# Tuning a nanobody against ribosomal protein uL14c

The starting design is a nanobody that lies across several strands of large ribosomal subunit protein uL14c and reaches the neighbouring loops.

Target: MIKVQTYLKIVDNTGVKKILCIRLLGTQQKIGIIGNCIIGSIKYSLPKSAFKKSDIVRGLIIRTRKPLRRLNGSRIYFRENAVILINKENNPIGTRIFGPILNEIRLKGFTKVASIASEII

Starting nanobody: QLQLVESGGGLVQAGGSLRLSCTASGSPLTMGWFRQGPGKEREFVAVISWDGRTTYYVDSVKGRFTISRDNAKNTLYLQMNSLKSEDTAVYYCAAQGEDAEEGFDYWGKGTRVTVSS

Predicted structure:
Amino acid sequence: MIKVQTYLKIVDNTGVKKILCIRLLGTQQKIGIIGNCIIGSIKYSLPKSAFKKSDIVRGLIIRTRKPLRRLNGSRIYFRENAVILINKENNPIGTRIFGPILNEIRLKGFTKVASIASEII
Amino acid sequence: QLQLVESGGGLVQAGGSLRLSCTASGSPLTMGWFRQGPGKEREFVAVISWDGRTTYYVDSVKGRFTISRDNAKNTLYLQMNSLKSEDTAVYYCAAQGEDAEEGFDYWGKGTRVTVSS
């Protein structure tokens, strides 16, 4: 479950591995869903990363353990909650996303994020 | 154990300015400001990284409020300009601890800001 004050796994190639969720964007709900943006603080990054502990970053939720219901009645969920880093223009900061994304990400206007995904489902 | 003490709250007319301060007993990493208005839940205001290079503001205060810190004095600031009645709240200083499982582990007692029309 993704909410304010929880740690989030980063699944892009930026070298950032874990962030603290400070604020959910684009929703009045307390629970983050796929396609919501977040503001976070870096808890852990690899030594080679351009990002350091405490840096304030923006992220995009791309996978959740909580099921998403599609219009055809099917439900999609993942074994993990996953986020990638984005800039203010909603473009990915990294160049690769590890693991799949949902087509809902493209439909919400994150087209450049979709372009670097290895699998869209 | 980190202690946070806010100061600088008070009564101010709409359009005026106030500067809030928060002195920390140590050297926290990420720090931020939250506020709780009458009858409302506590809401995020602003956050700043340890070195001051990255910040984020809630939209309602962007362009009017400036968060800053002076690590030599272990002090966090919030410069509030062009104050509006909706800015009336108790303002809380918050800091992220080293060993926290949750976000901001340390909170001040708050300082009251009242904006009169």

All structures and binding changes here come from a model's predictions, not from measurements. Numbering is sequential along each chain and follows no antibody scheme.

The binder's Phe44, Val47 and Phe104 gather around target Ile22, while its Val47 and Thr54 cover target Ile56. Binder Thr30 and Trp50 hydrogen-bond to target Ser54, and binder Glu41 forms a salt bridge with target Lys30. Each round mutates the incumbent, the best design so far.

## Round 1: Glu102 to Thr

Problem: What happens when binder Glu102 becomes Thr?

Solution: Computed binding goes down. Glu102 only grazes target Gln5 and Tyr7, and the variant cannot be placed reliably, so the contacts leave the loss unexplained.

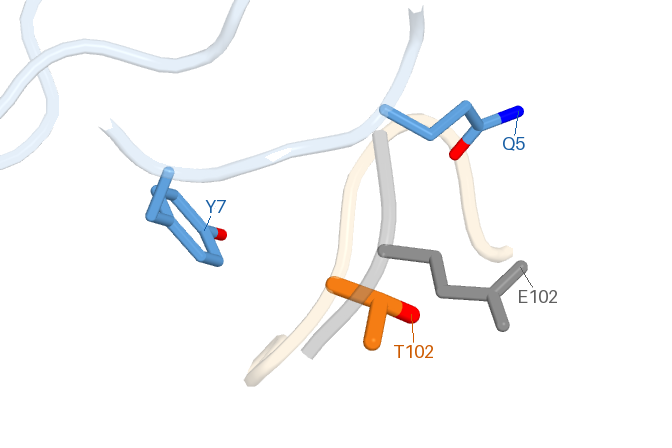
Glu102 to Thr near target Gln5 and Tyr7, with the old side chain gray, the new one orange and target residues blue. Each close-up shows one of several predicted models, with close polar atoms joined by dashes; the discussion ignores those that don't recur across predictions.

## Round 2: Ser49 to Lys

Problem: How does Lys fare in place of binder Ser49?

Solution: It scores far below the incumbent. Ser49 lightly brushes target Ser54, Asp55 and Ile56. The new pose is uncertain, but a long lysine may not fit there.

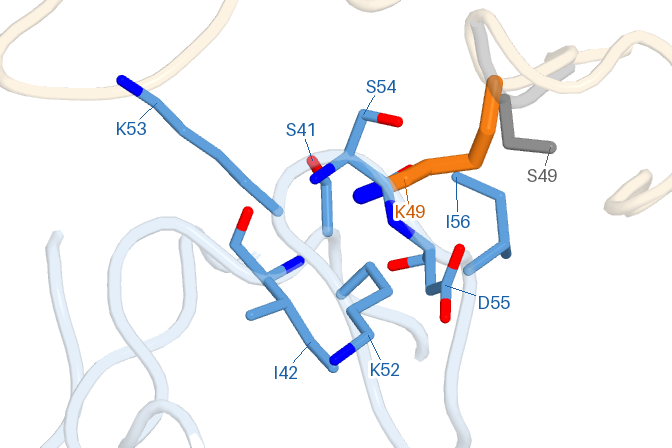
Ser49 to Lys, overlaid on the earlier pose near target Ser54, Asp55 and Ile56.

## Round 3: Tyr56 to Leu, Glu102 to Leu

Problem: What if binder Tyr56 and Glu102 both become Leu?

Solution: The predicted effect is strongly negative, with no dependable pose. Losing the tyrosine ring that rests against target Arg23 and Ile39 could matter, though either mutation may be responsible.

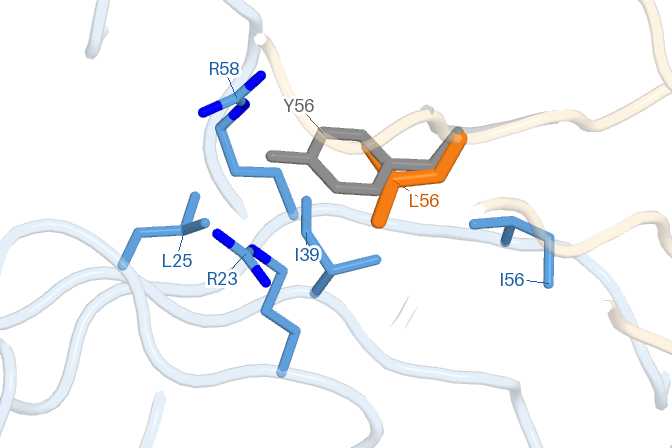
Tyr56 to Leu, overlaid on the earlier pose near target Arg23 and Ile39.

## Round 4: Gln96 to Phe

Problem: What does changing binder Gln96 to Phe do?

Solution: Computed binding drops sharply. Gln96 hydrogen-bonds to target Ser41, which a phenyl ring cannot do. That may explain why the model no longer settles on a placement.

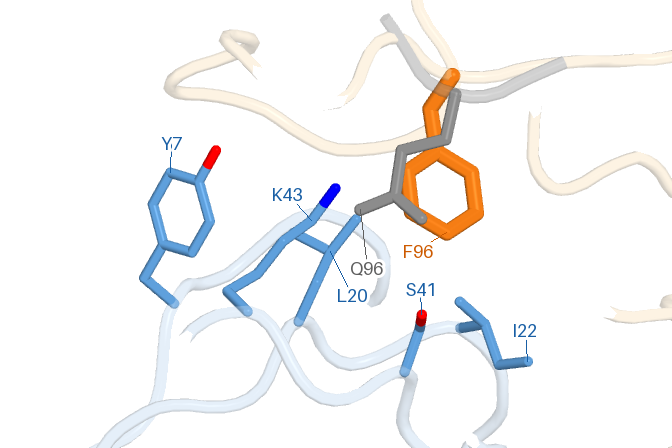
Gln96 to Phe beside target Leu20, Ser41 and Lys43.

## Round 5: Thr30 to Asn, Glu102 to Leu

Problem: How does the binder respond to Thr30 to Asn with Glu102 to Leu?

Solution: The pair is expected to hurt badly. Thr30 hydrogen-bonds to the backbone of target Ser54, and Asn may not match its geometry. With two mutations and a doubtful pose, the cause stays open.

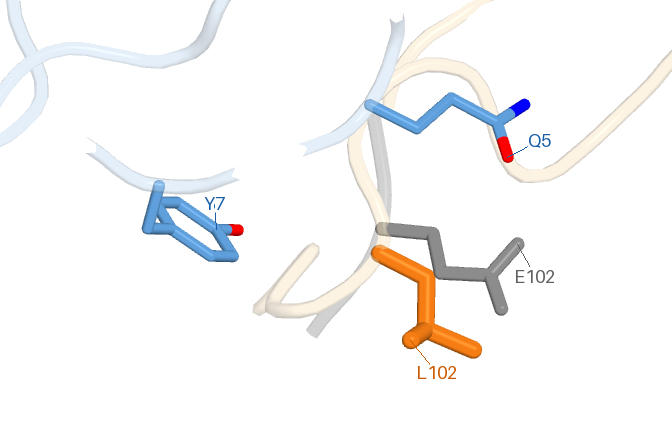
Glu102 to Leu near target Gln5 and Tyr7.

## Round 6: Ser49 to Val, Tyr56 to Trp

Problem: What follows when binder Ser49 becomes Val and Tyr56 becomes Trp?

Solution: The variant is far inferior by the score, and its position is unclear. Both mutations add bulk, near target Ser54 and Arg23 respectively, and either might crowd the interface.

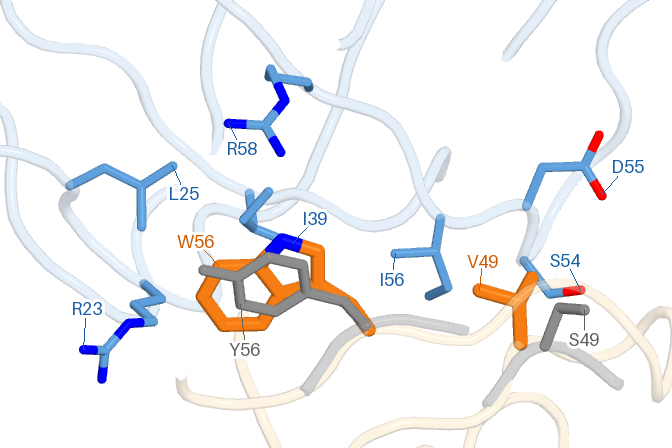
Tyr56 to Trp and Ser49 to Val, overlaid on the earlier pose near target Arg23, Ile39 and Ser54.

## Round 7: Gly97 to Asp

Problem: Does changing binder Gly97 to Asp matter?

Solution: Computed binding stays about the same, and the incumbent remains. Both residues merely skim target Lys43, so the new acid apparently finds no salt bridge.

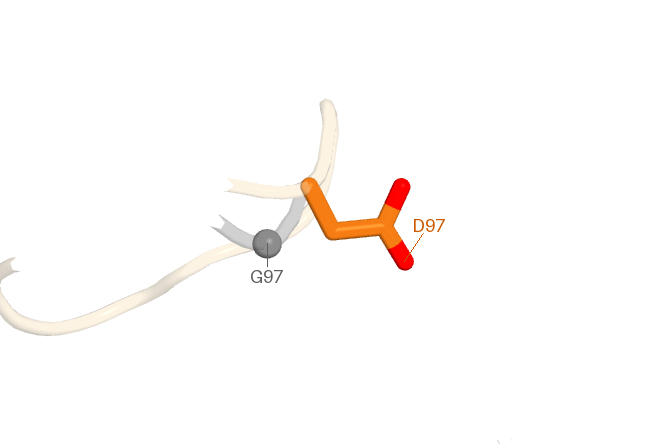
Gly97 to Asp, with no target residue close enough to draw.

## Round 8: Val47 to Leu

Problem: How does Leu compare with binder Val47?

Solution: Leu scores below the incumbent. Val47 nestles against target Ile22 and Ile56, while the variant has no trustworthy placement. Both side chains are hydrophobic, so size or shape probably matters.

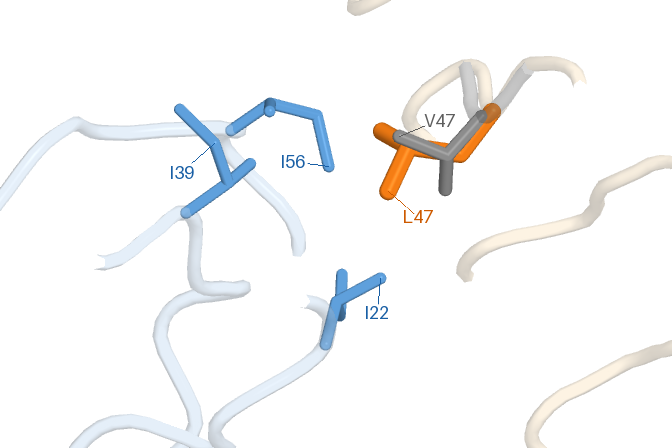
Val47 to Leu, overlaid on the earlier pose near target Ile22, Ile39 and Ile56.

## Round 9: Ser49 to Ile, Thr54 to Ile

Problem: What if binder Ser49 and Thr54 both become Ile?

Solution: Computed binding falls steeply, leaving the pose unresolved. Thr54 leans on target Ile56 and hydrogen-bonds to its backbone. Ile lacks the hydroxyl, though bulk at binder position 49 could also explain the fall.

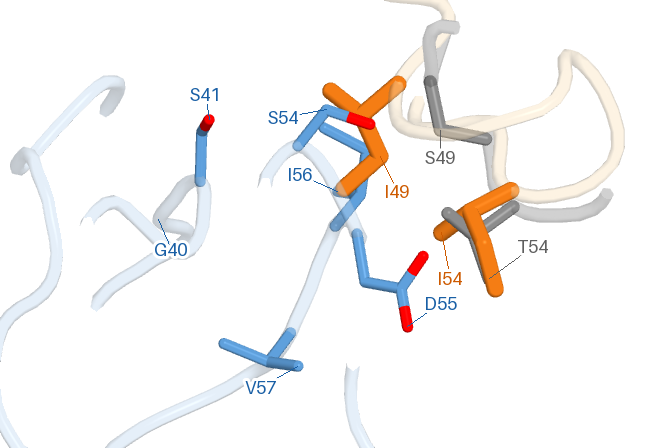
Thr54 to Ile and Ser49 to Ile, overlaid on the earlier pose near target Ser54, Asp55 and Ile56.

## Round 10: Val47 to His, Glu102 to Gln

Problem: What comes of Val47 to His plus Glu102 to Gln in the binder?

Solution: Together they score far below the incumbent and give no reliable complex. Polar histidine may suit target Ile22 and Ile56 poorly, but its effect is not isolated.

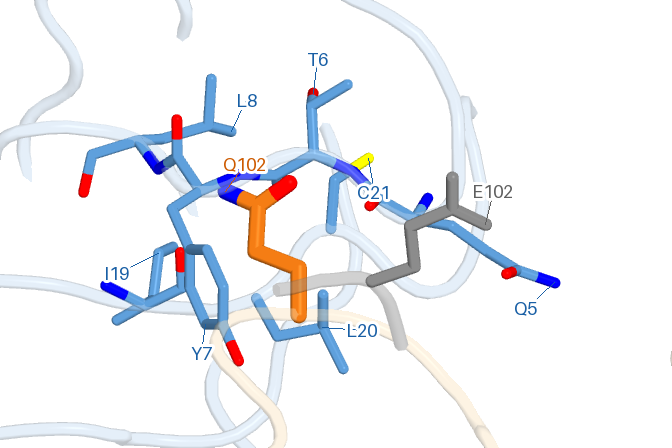
Glu102 to Gln, overlaid on the earlier pose near target Gln5, Tyr7 and Leu20.

## Round 11: Phe104 to Met

Problem: What happens when binder Phe104 becomes Met?

Solution: The predicted effect is roughly neutral, so Phe stays. Met gives up target Ile22 to lie against target Gln5, with a backbone hydrogen bond to it. Binder Gln96 gains a hydrogen bond to target Tyr7, and binder Gly103 one to Gln5. These gains may offset the lost packing.

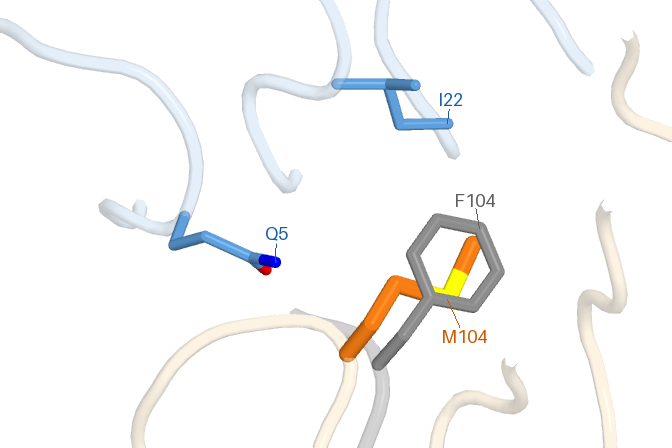
Phe104 to Met with target Gln5 and Ile22.

## Round 12: Thr54 to Tyr, Gln96 to Ser

Problem: How does the binder fare with Thr54 to Tyr and Gln96 to Ser?

Solution: Computed binding goes far down, and the pose becomes uncertain. The original residues hydrogen-bond to target Ile56 and Ser41 respectively, and disturbing either bond could be costly.

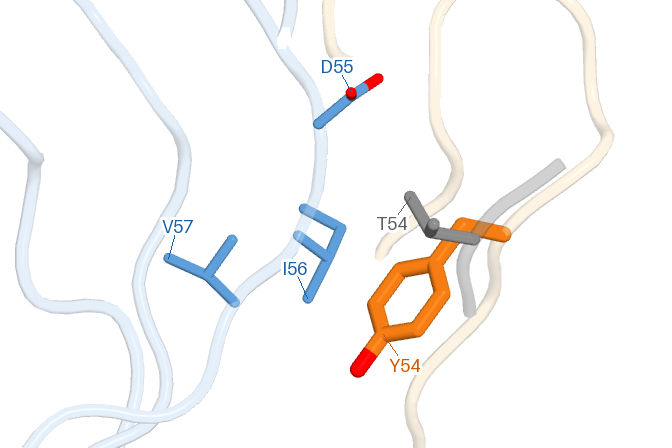
Thr54 to Tyr beside target Asp55, Ile56 and Val57.

## Round 13: Leu29 to Asp, Asp99 to Tyr

Problem: What if binder Leu29 becomes Asp and Asp99 becomes Tyr?

Solution: The variant scores far above the incumbent and replaces it. Where Leu29 simply rests against target Lys53, Asp29 forms a salt bridge with it and hydrogen-bonds to target Ser54. Neither residue at binder position 99 keeps a steady target contact.

Nearby, binder Ser49 settles against Ser54, binder Thr30 trades its bond to the Ser54 backbone for one to the side chain, and binder Gln96 gains a hydrogen bond to target Lys43. The contacts point toward Asp29, an acid suited to this lysine-rich patch, but neither mutation is tested alone.

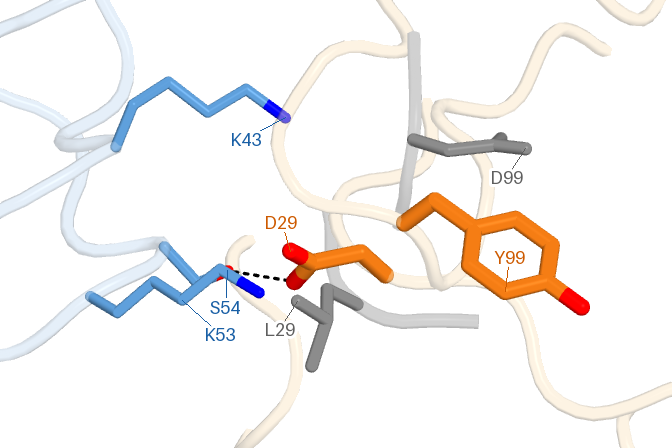
Leu29 to Asp and Asp99 to Tyr with target Lys43, Lys53 and Ser54.

## Round 14: Ile48 to Trp, Thr54 to Tyr

Problem: What do Ile48 to Trp and Thr54 to Tyr do for the binder?

Solution: They are expected to hurt greatly, and no clear placement emerges. Ile48 has only a glancing contact with target Ile56, whereas Thr54 bonds to its backbone. Either large ring might disrupt that fit.

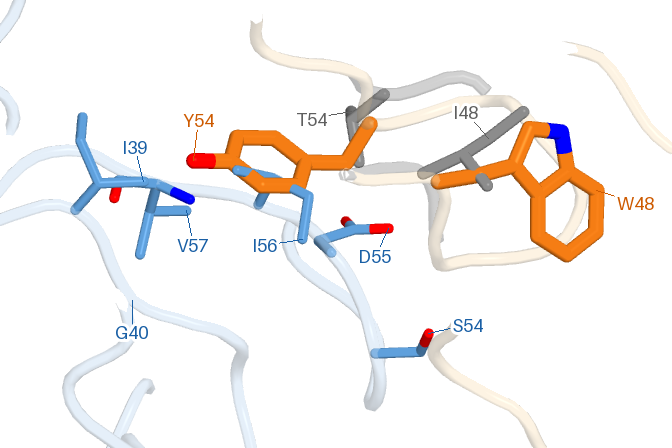
Thr54 to Tyr and Ile48 to Trp, overlaid on the earlier pose near target Ile39, Asp55 and Ile56.

## Round 15: Ser49 to Tyr, Glu102 to Tyr

Problem: What happens when binder Ser49 and Glu102 both become Tyr?

Solution: By the score, the result is far inferior. In the incumbent, Ser49 sits against target Ser54, and Glu102 makes backbone hydrogen bonds to target Tyr7 and Lys43. Crowding at either site is plausible, though the variant's pose is too uncertain to tell.

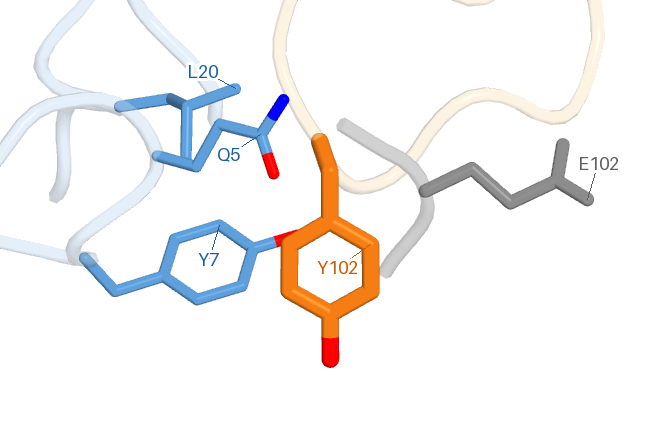
Glu102 to Tyr near target Gln5, Tyr7 and Leu20.

## Round 16: Thr55 to Tyr

Problem: How does Tyr fare in place of binder Thr55?

Solution: Computed binding goes up, making this the new incumbent. Both residues only brush target Ile56, so direct contact does not explain the gain. Binder Thr30 regains its hydrogen bond to the backbone of target Ser54, which suggests an indirect adjustment.

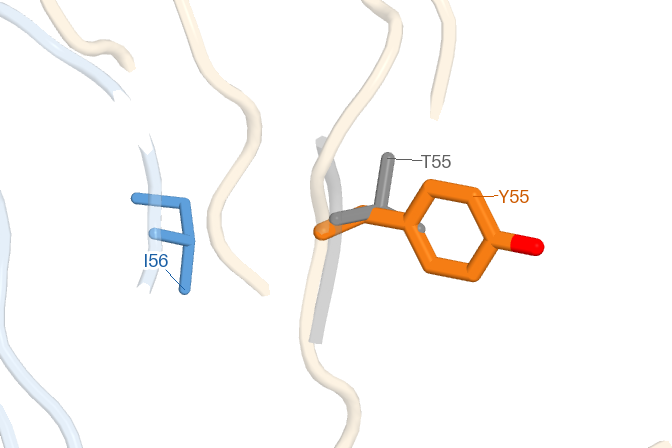
Thr55 to Tyr near target Ile56.

## Round 17: Ser49 to Thr

Problem: What does changing binder Ser49 to Thr do?

Solution: The predicted effect is large and negative, and the model loses confidence in the pose. Thr keeps the hydroxyl and adds just a methyl group, suggesting very little room against target Ser54.

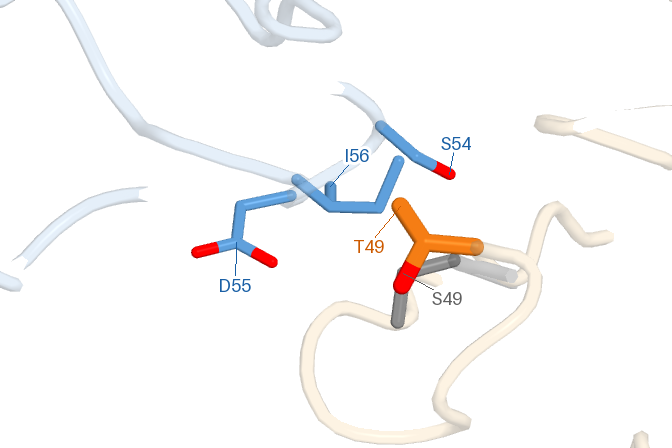
Ser49 to Thr, overlaid on the earlier pose near target Ser54, Asp55 and Ile56.

## Round 18: Tyr56 to Met, Gly97 to Leu

Problem: What if binder Tyr56 becomes Met and Gly97 becomes Leu?

Solution: The pair scores far below the incumbent, without a settled pose. Met may not reproduce the ring's contact with target Ile39, or Leu may fit poorly near target Lys43, although Asp is tolerated there in round 7.

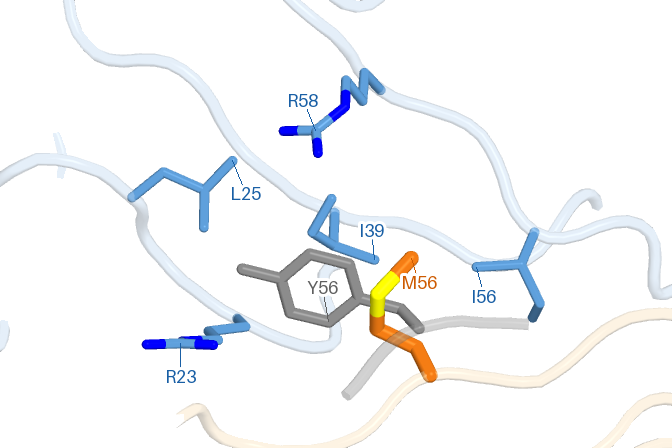
Tyr56 to Met near target Arg23, Ile39 and Ile56.

## The resulting design

The best design overall comes from round 16 and carries Leu29 to Asp, Thr55 to Tyr and Asp99 to Tyr. It scores far above the start, with a confidently predicted interface.

Final nanobody: QLQLVESGGGLVQAGGSLRLSCTASGSPDTMGWFRQGPGKEREFVAVISWDGRTYYYVDSVKGRFTISRDNAKNTLYLQMNSLKSEDTAVYYCAAQGEYAEEGFDYWGKGTRVTVSS

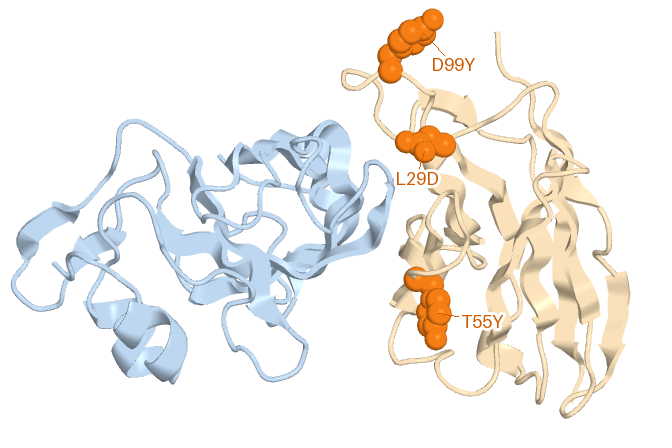
The final complex, with the target pale blue, the binder pale orange and side chains that differ from the start as orange spheres.

## What this target wants

The predictions favor hydrophobic cover for the target's isoleucines: binder Phe44, Val47 and Phe104 on Ile22, Val47 and Thr54 on Ile56, and Tyr56 on Ile39. Binder position 47 prefers compact Val to Leu, while 104 also accepts Met.

Around target Ser54, they favor small polar side chains, namely binder Asp29, Thr30 and Ser49. Asp29 keeps its hydrogen bond in the final model, though its salt bridge is no longer evident and its benefit cannot be separated from that of Tyr99. Binder Gln96 supplies an amide for target Ser41 and Lys43, and binder Glu41 an acid for target Lys30. Tyr at binder position 55 is favored despite little direct contact.

The clearest thing to avoid is bulk at binder position 49, where every variant with a larger residue loses heavily in computed binding. Phe at 96 and Thr at 102 are also disfavored. The predictions support keeping binder Thr54 and Tyr56 too, though that evidence comes only from paired mutations.